# Side-chain swaps in an antibody Fv against a DUF982 domain-containing protein

The target was a DUF982 domain-containing protein, with the sequence: MNIPEIPFRVPVRARLLNGLDHSFLSVYDALDFLEYEWPSRRGERYEQALHHCRAALNNLAPVELAREAFISACLEAGMPLTVEQAPLAGRVRVKGHPPPPSTS

The starting Fv, numbered sequentially along each chain, was: VH: EVQLVQSGAEVKKPGSSVKVSCKASGGTFSEAAFSWVRQAPGQGLEWMGVIDPAEGFINYAQKFQGRVTITADESTSTAYMELSSLRSEDTAVYYCARDPEDSEYDNYLLYWGQGTLVTVSS VL: NFMLTQPHSVSESPGKTVTISCTRSSGPFFRVPVQWYQQRPGSAPTTVIYDDDKRPSGVPDRFSGSIDSSSNSASLTISGLKTEDEADYYCQSGNQYTRVVVFGGGTKLTVL

All structures and binding outcomes here are predictions drawn from modeled interfaces, not measurements.

## Trial 1: Y to K at VL position 97

Swapping Y to K at position 97 of VL was strongly disfavored by the calculation. This CDR-L3 tyrosine had rested against target L16, H22, F24, F33 and E37, with a hydrogen bond to D32 and a backbone hydrogen bond to N18. With lysine, the Fv could not be placed reliably, probably because a flexible, charged chain substituted poorly for a ring in this largely hydrophobic patch. The starting Fv remained the working design.

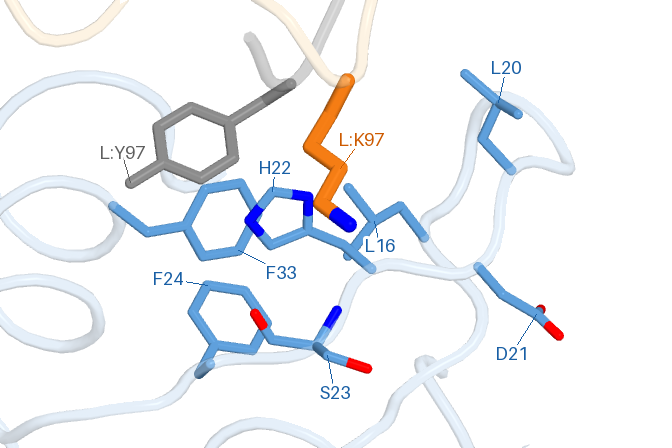
Y to K at VL position 97, overlaid on the earlier pose, with the old side chain gray, the new one orange and target residues including L16, H22, F24 and F33 blue. Here and below, any dashes link polar atoms that lie close in one sampled model; the text counts only contacts that most of the models share.

## Trial 2: F to S at VL position 30

The calculation favored F to S at position 30 of VL, and the swap entered the working design. In CDR-L1, phenylalanine had only grazed target P98, and serine lay just as lightly against I3, Y28 and K95. The Fv shifted, however: VL R31 gained a salt bridge to target E5 and a main-chain hydrogen bond with K95, and VL P33 met target R93. VH F57 left target L20, and VH Y105 left target K95. Removing the bulky ring may have let its neighbors settle more closely.

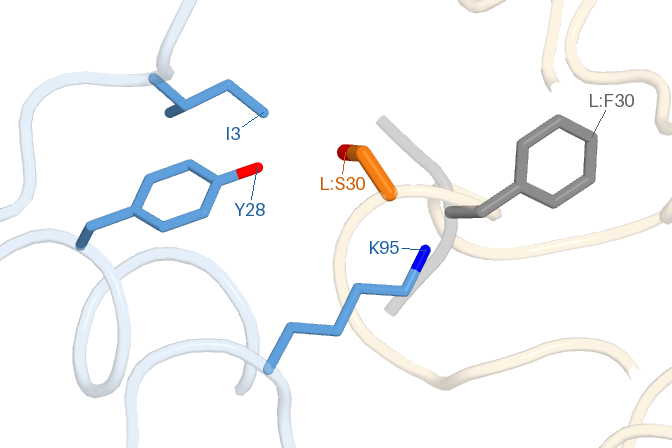
F to S at VL position 30, with target I3, Y28 and K95.

## Trial 3: G to A at VL position 94

G to A at position 94 of VL was disfavored and was not kept. The CDR-L3 glycine had brushed target V92, whereas alanine found no lasting partner. In the altered pose, VL P28 moved from target Y36 to Y28, while VL R31 and P33 lost their packing against target Y28 and R93, respectively. The loop may have needed glycine's small size or backbone freedom.

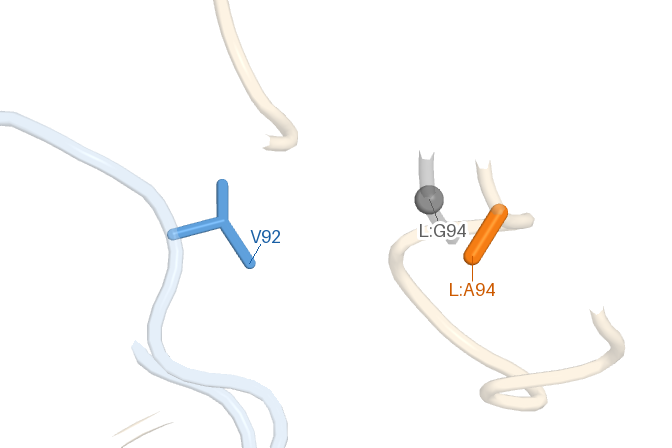
G to A at VL position 94, with target V92.

## Trial 4: D to S at VL position 51

The swap of D to S at position 51 of VL was heavily disfavored. The CDR-L2 aspartate had formed a salt bridge with target R93. Serine made no stable contact, and VL P33 also lost its hold on that arginine. A short, neutral hydroxyl apparently could not replace the negative charge.

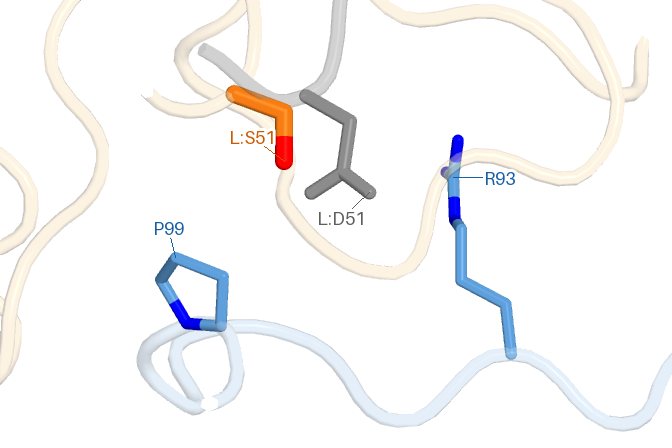
D to S at VL position 51, with target R93 and P99.

## Trial 5: S to W at VH position 103

The calculation was essentially indifferent to S to W at position 103 of VH, so serine stayed. This CDR-H3 residue had scarcely reached target P100, while tryptophan lay against P98, P99 and P100. Aromatic rings often pack well on proline, but here the added contact brought no clear predicted benefit.

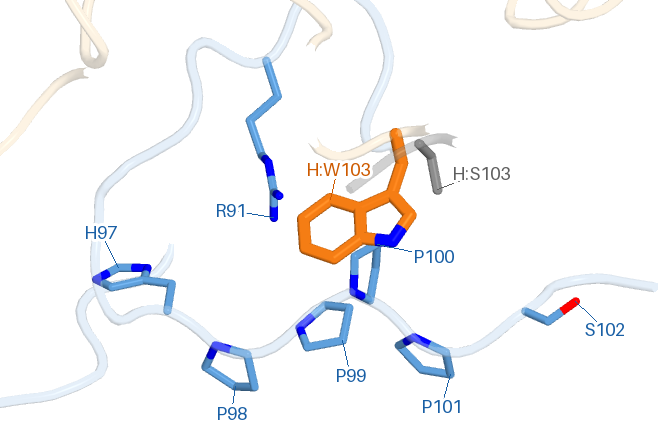
S to W at VH position 103, with target residues including P98, P99 and P100.

## Trial 6: V to T at VL position 100

V to T at position 100 of VL was favored by the calculation and carried forward. Threonine kept valine's branched shape while adding a hydroxyl, and both only skimmed target V92. Elsewhere in CDR-L3, VL Q96 lost a hydrogen bond to target D32, and VL Y97 lost one to the backbone of target F33. These contacts did not explain the improvement.

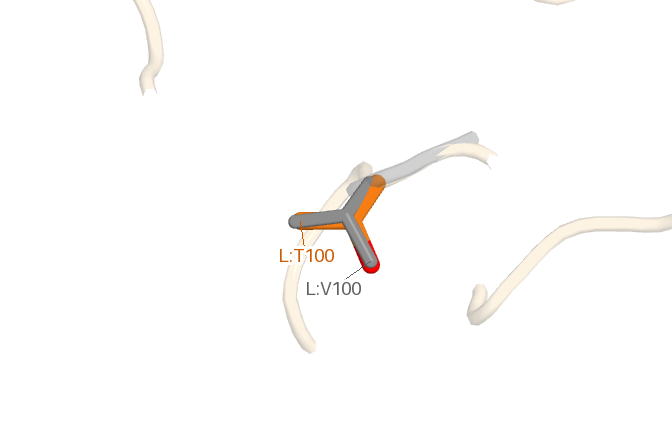
V to T at VL position 100, with no target residue near enough to be drawn.

## Trial 7: R to Q at VL position 99 and V to L at VL position 101

Together, R to Q at position 99 and V to L at position 101 of VL were favored, and both joined the working design. The CDR-L3 arginine had packed against target L20, G90 and R91 and hydrogen-bonded to the backbone of D21 and A89. Glutamine lay against target L20, G90 and V92 and bonded to the backbone of R91 and V92. Leucine just reached target V92, where valine had had no regular contact.

Target R91 also gained a backbone hydrogen bond from VH E31, packing from VH A33 and a salt bridge with VH D52. Meanwhile, VH E55 left target A89, and VH Y105 left target R93 and P100. Removing a positive charge beside target R91 may have helped it engage VH, but neither swap was tested alone.

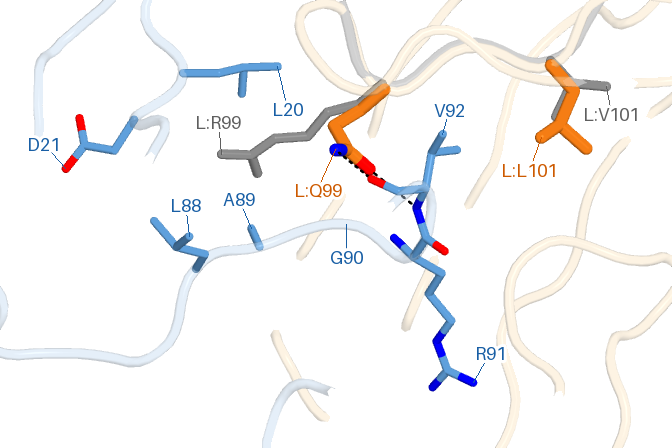
R to Q at VL position 99 and V to L at VL position 101, with target L20, D21 and L88 through V92.

## Trial 8: V to Q at VL position 32

The calculation strongly disfavored V to Q at position 32 of VL. The light contacts of this CDR-L1 residue moved from target V92, R93 and K95 to the stretch from V94 to H97. Across the interface, VH E31, F57 and N107 lost their respective contacts with target R91, L20 and V92. A compact, nonpolar side chain may have supported the loop better than a long, polar one.

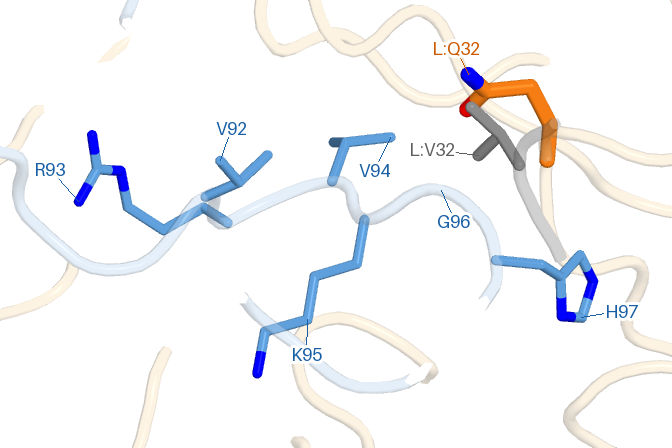
V to Q at VL position 32, with target V92 through H97.

## Trial 9: D to S at VL position 52 and Y to R at VL position 97

Pairing D to S at position 52 with Y to R at position 97, both in VL, was sharply disfavored. The swaps removed a CDR-L2 salt bridge to target K95 and the ring that had rested on target F24 and F33, and no dependable pose emerged. The result echoed lysine at VL position 97, although the cost could not be divided between the swaps.

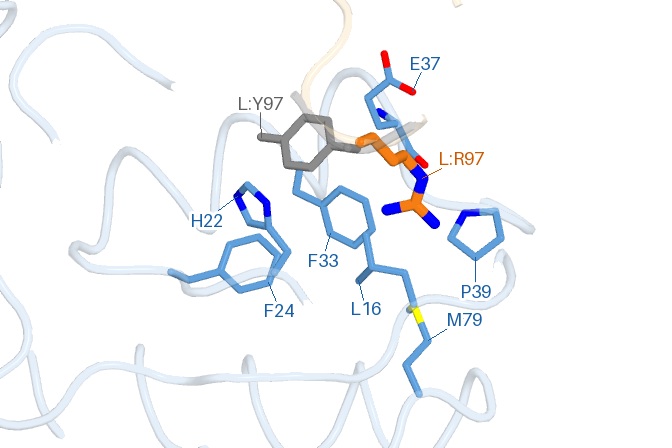
Y to R at VL position 97, overlaid on the earlier pose, with target residues including L16, H22, F24, F33 and E37.

## Trial 10: D to Q at VH position 106

D to Q at position 106 of VH was neither favored nor disfavored, and the working design kept aspartate. Both residues packed against target R91 from CDR-H3, while a salt bridge to target R93 became a hydrogen bond. A neutral polar partner seemed sufficient here.

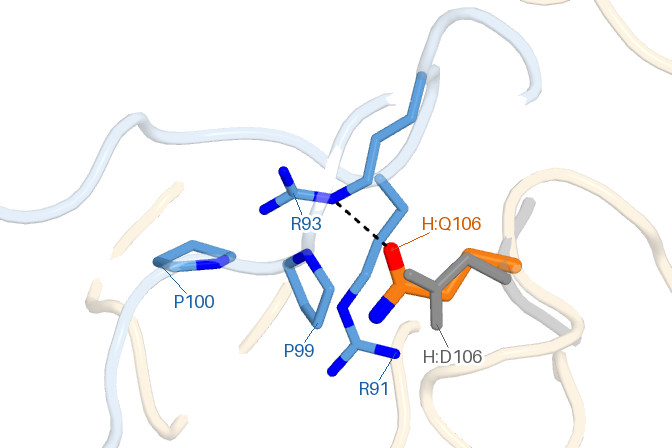
D to Q at VH position 106, with target R91, R93, P99 and P100.

## Trial 11: A to E at VH position 33

Changing A to E at position 33 of VH was disfavored by a wide margin. The CDR-H1 alanine had sat against target R91, but glutamate hardly reached it despite the complementary charge. The Fv moved, separating VH F57 from target A89 and G90, and VH N107 from target V92. With VH D52 and D99 already paired to that arginine, a further, bulkier acid may have crowded the site.

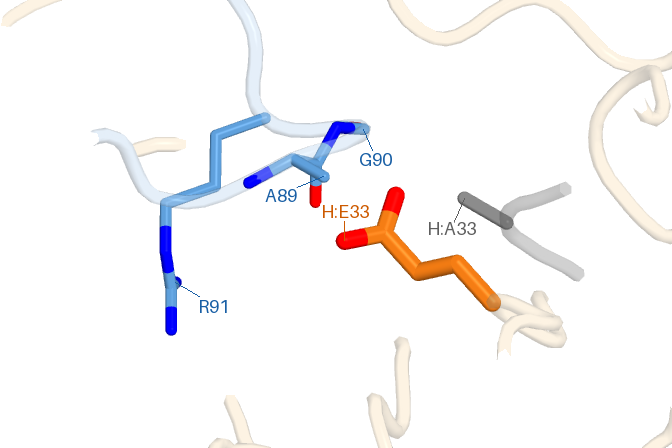
A to E at VH position 33, with target A89, G90 and R91.

## Trial 12: G to M at VL position 94

G to M at position 94 of VL was strongly disfavored by the calculation. Methionine turned glycine's glancing contact with target V92 into packing, but the pose changed. VH Y105 gained target V92 and R93, and VL S26 gained target Y36, while VH E31 and A33 lost their contacts with target R91 and VH F57 left target L20. As with alanine, adding a side chain seemed to disturb the wider fit.

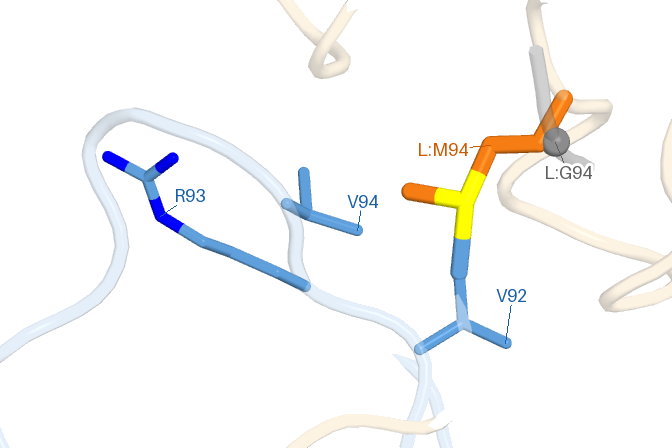
G to M at VL position 94, with target V92, R93 and V94.

## Trial 13: Y to V at VL position 97

The calculation heavily disfavored Y to V at position 97 of VL. No trustworthy placement was found, so hydrophobic character alone appeared insufficient. Valine was probably too short to span target L16, H22, F24 and F33, and it lacked a hydroxyl to offer target D32.

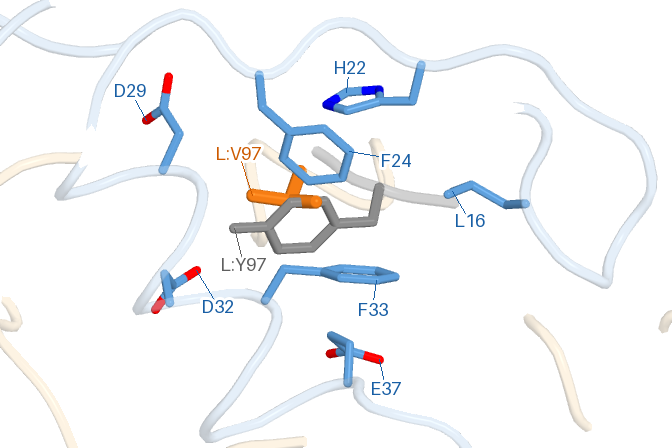
Y to V at VL position 97, with target residues including L16, H22, F24, D32 and F33.

## Trial 14: N to G at VL position 95

The swap of N to G at position 95 of VL was greatly disfavored. Asparagine had hydrogen-bonded to target E37, and the glycine variant had no well-defined pose. Besides removing the amide, the swap put two glycines in a row, which may have loosened CDR-L3 near VL Y97.

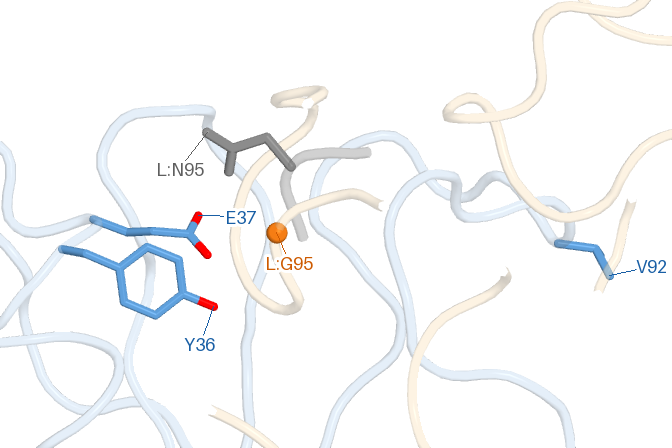
N to G at VL position 95, with target Y36, E37 and V92.

## Trial 15: N to F at VH position 107 and G to L at VL position 27

Combined, N to F at position 107 of VH and G to L at position 27 of VL were strongly disfavored. In CDR-H3, asparagine's packing against target V92 gave way to faint contacts with V92 and V94. In CDR-L1, leucine covered target Y28, D32 and Y36, where glycine had only grazed Y36. As the Fv shifted, VL R24 and S25 engaged target D32 and Y36, respectively, but VH A33 left target R91 and VH F57 left target L20 and A89. The VL gains seemed to come at the expense of VH, though neither swap could be singled out.

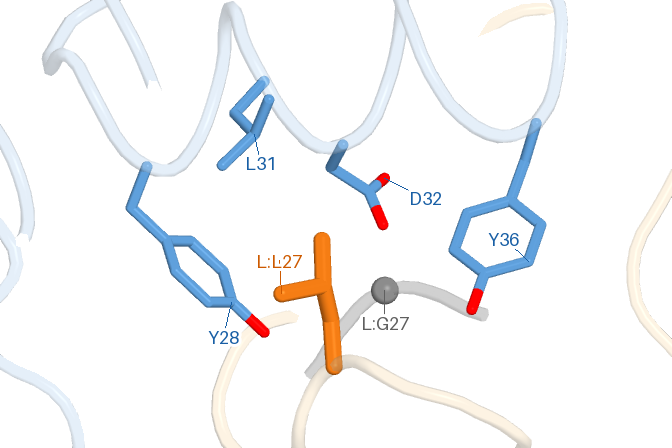
G to L at VL position 27, with the old binder overlaid on the new pose beside target Y28, L31, D32 and Y36.

## Trial 16: G to V at VL position 27 and Q to T at VL position 96

The calculation sharply disfavored G to V at position 27 with Q to T at position 96, both in VL. Glycine had brushed target Y36, and glutamine had reached across target H22, V92 and V94. The variant could not be positioned with confidence. Threonine may have been too short, or valine may have strained CDR-L1; the trial did not separate these possibilities.

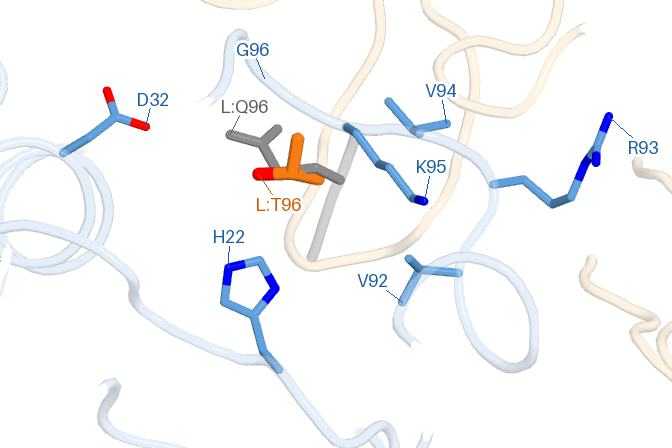
Q to T at VL position 96, with target H22, D32 and V92 through G96.

## Trial 17: D to I at VL position 52 and G to R at VL position 94

D to I at position 52 and G to R at position 94 of VL were together heavily disfavored. Isoleucine gave up the salt bridge to target K95 and found no replacement. Arginine reached past target V92 to lie against G96 and H97, bonding to the G96 backbone. In the new pose VH N107 met target G96, but VH E31, A33 and D52 lost their contacts with target R91. The displacement recalled the other swaps at VL position 94, although the lost acid may also have mattered.

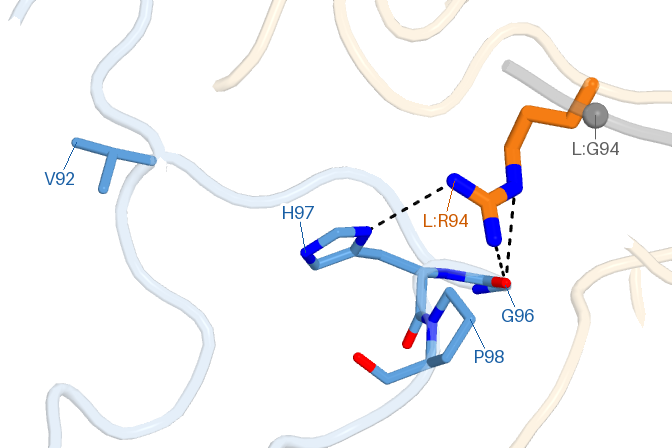
G to R at VL position 94, with target V92, G96, H97 and P98.

## The resulting design and the target's preferences

The best design was that of trial 7, which the calculation strongly favored over the start. Its swaps all lay in VL: F to S at position 30, R to Q at position 99, V to T at position 100 and V to L at position 101.

Its modeled interface was well defined, and its sequence was: VH: EVQLVQSGAEVKKPGSSVKVSCKASGGTFSEAAFSWVRQAPGQGLEWMGVIDPAEGFINYAQKFQGRVTITADESTSTAYMELSSLRSEDTAVYYCARDPEDSEYDNYLLYWGQGTLVTVSS VL: NFMLTQPHSVSESPGKTVTISCTRSSGPFSRVPVQWYQQRPGSAPTTVIYDDDKRPSGVPDRFSGSIDSSSNSASLTISGLKTEDEADYYCQSGNQYTQTLVFGGGTKLTVL

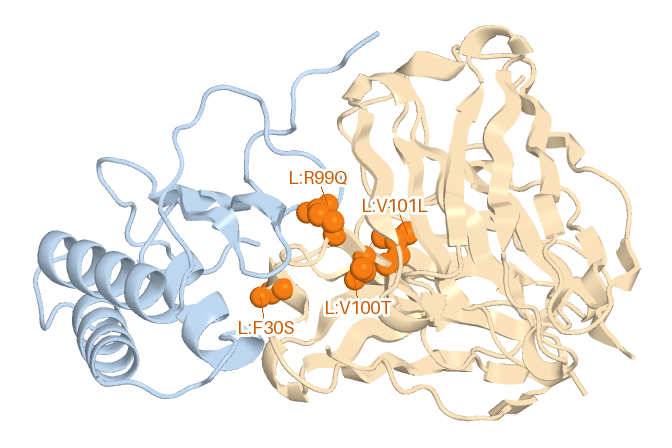
The whole final complex, with the target pale blue, the binder pale orange and the side chains that differ from the start as orange spheres.

The predictions favored a binder that held two regions of the target at once. Around target H22, F24, F33 and E37, they favored tyrosine at VL position 97 and the hydrogen-bonding amide of VL N95, with VL Q96 reaching across to the second region. That region, the basic loop through target R91, R93 and K95, was met by acids: VH D52 and D99 at R91, VH D106 at R93 and VL D52 at K95. Glutamine served about equally at VH position 106, whereas aspartate was much preferred to serine at VL position 51, even though its salt bridge was not among the final contacts. VH F57 and VL Q99 linked target L20 to this loop, and VL R31 paired with target E5 and D29.

Around these contacts, the predictions favored compact residues: serine at VL position 30, valine at 32, glycine at 94 and threonine at 100, with alanine at VH position 33. They argued against a charged or small replacement for VL Y97, and against bulk that gained local contacts while drawing VH away from target L20 and R91.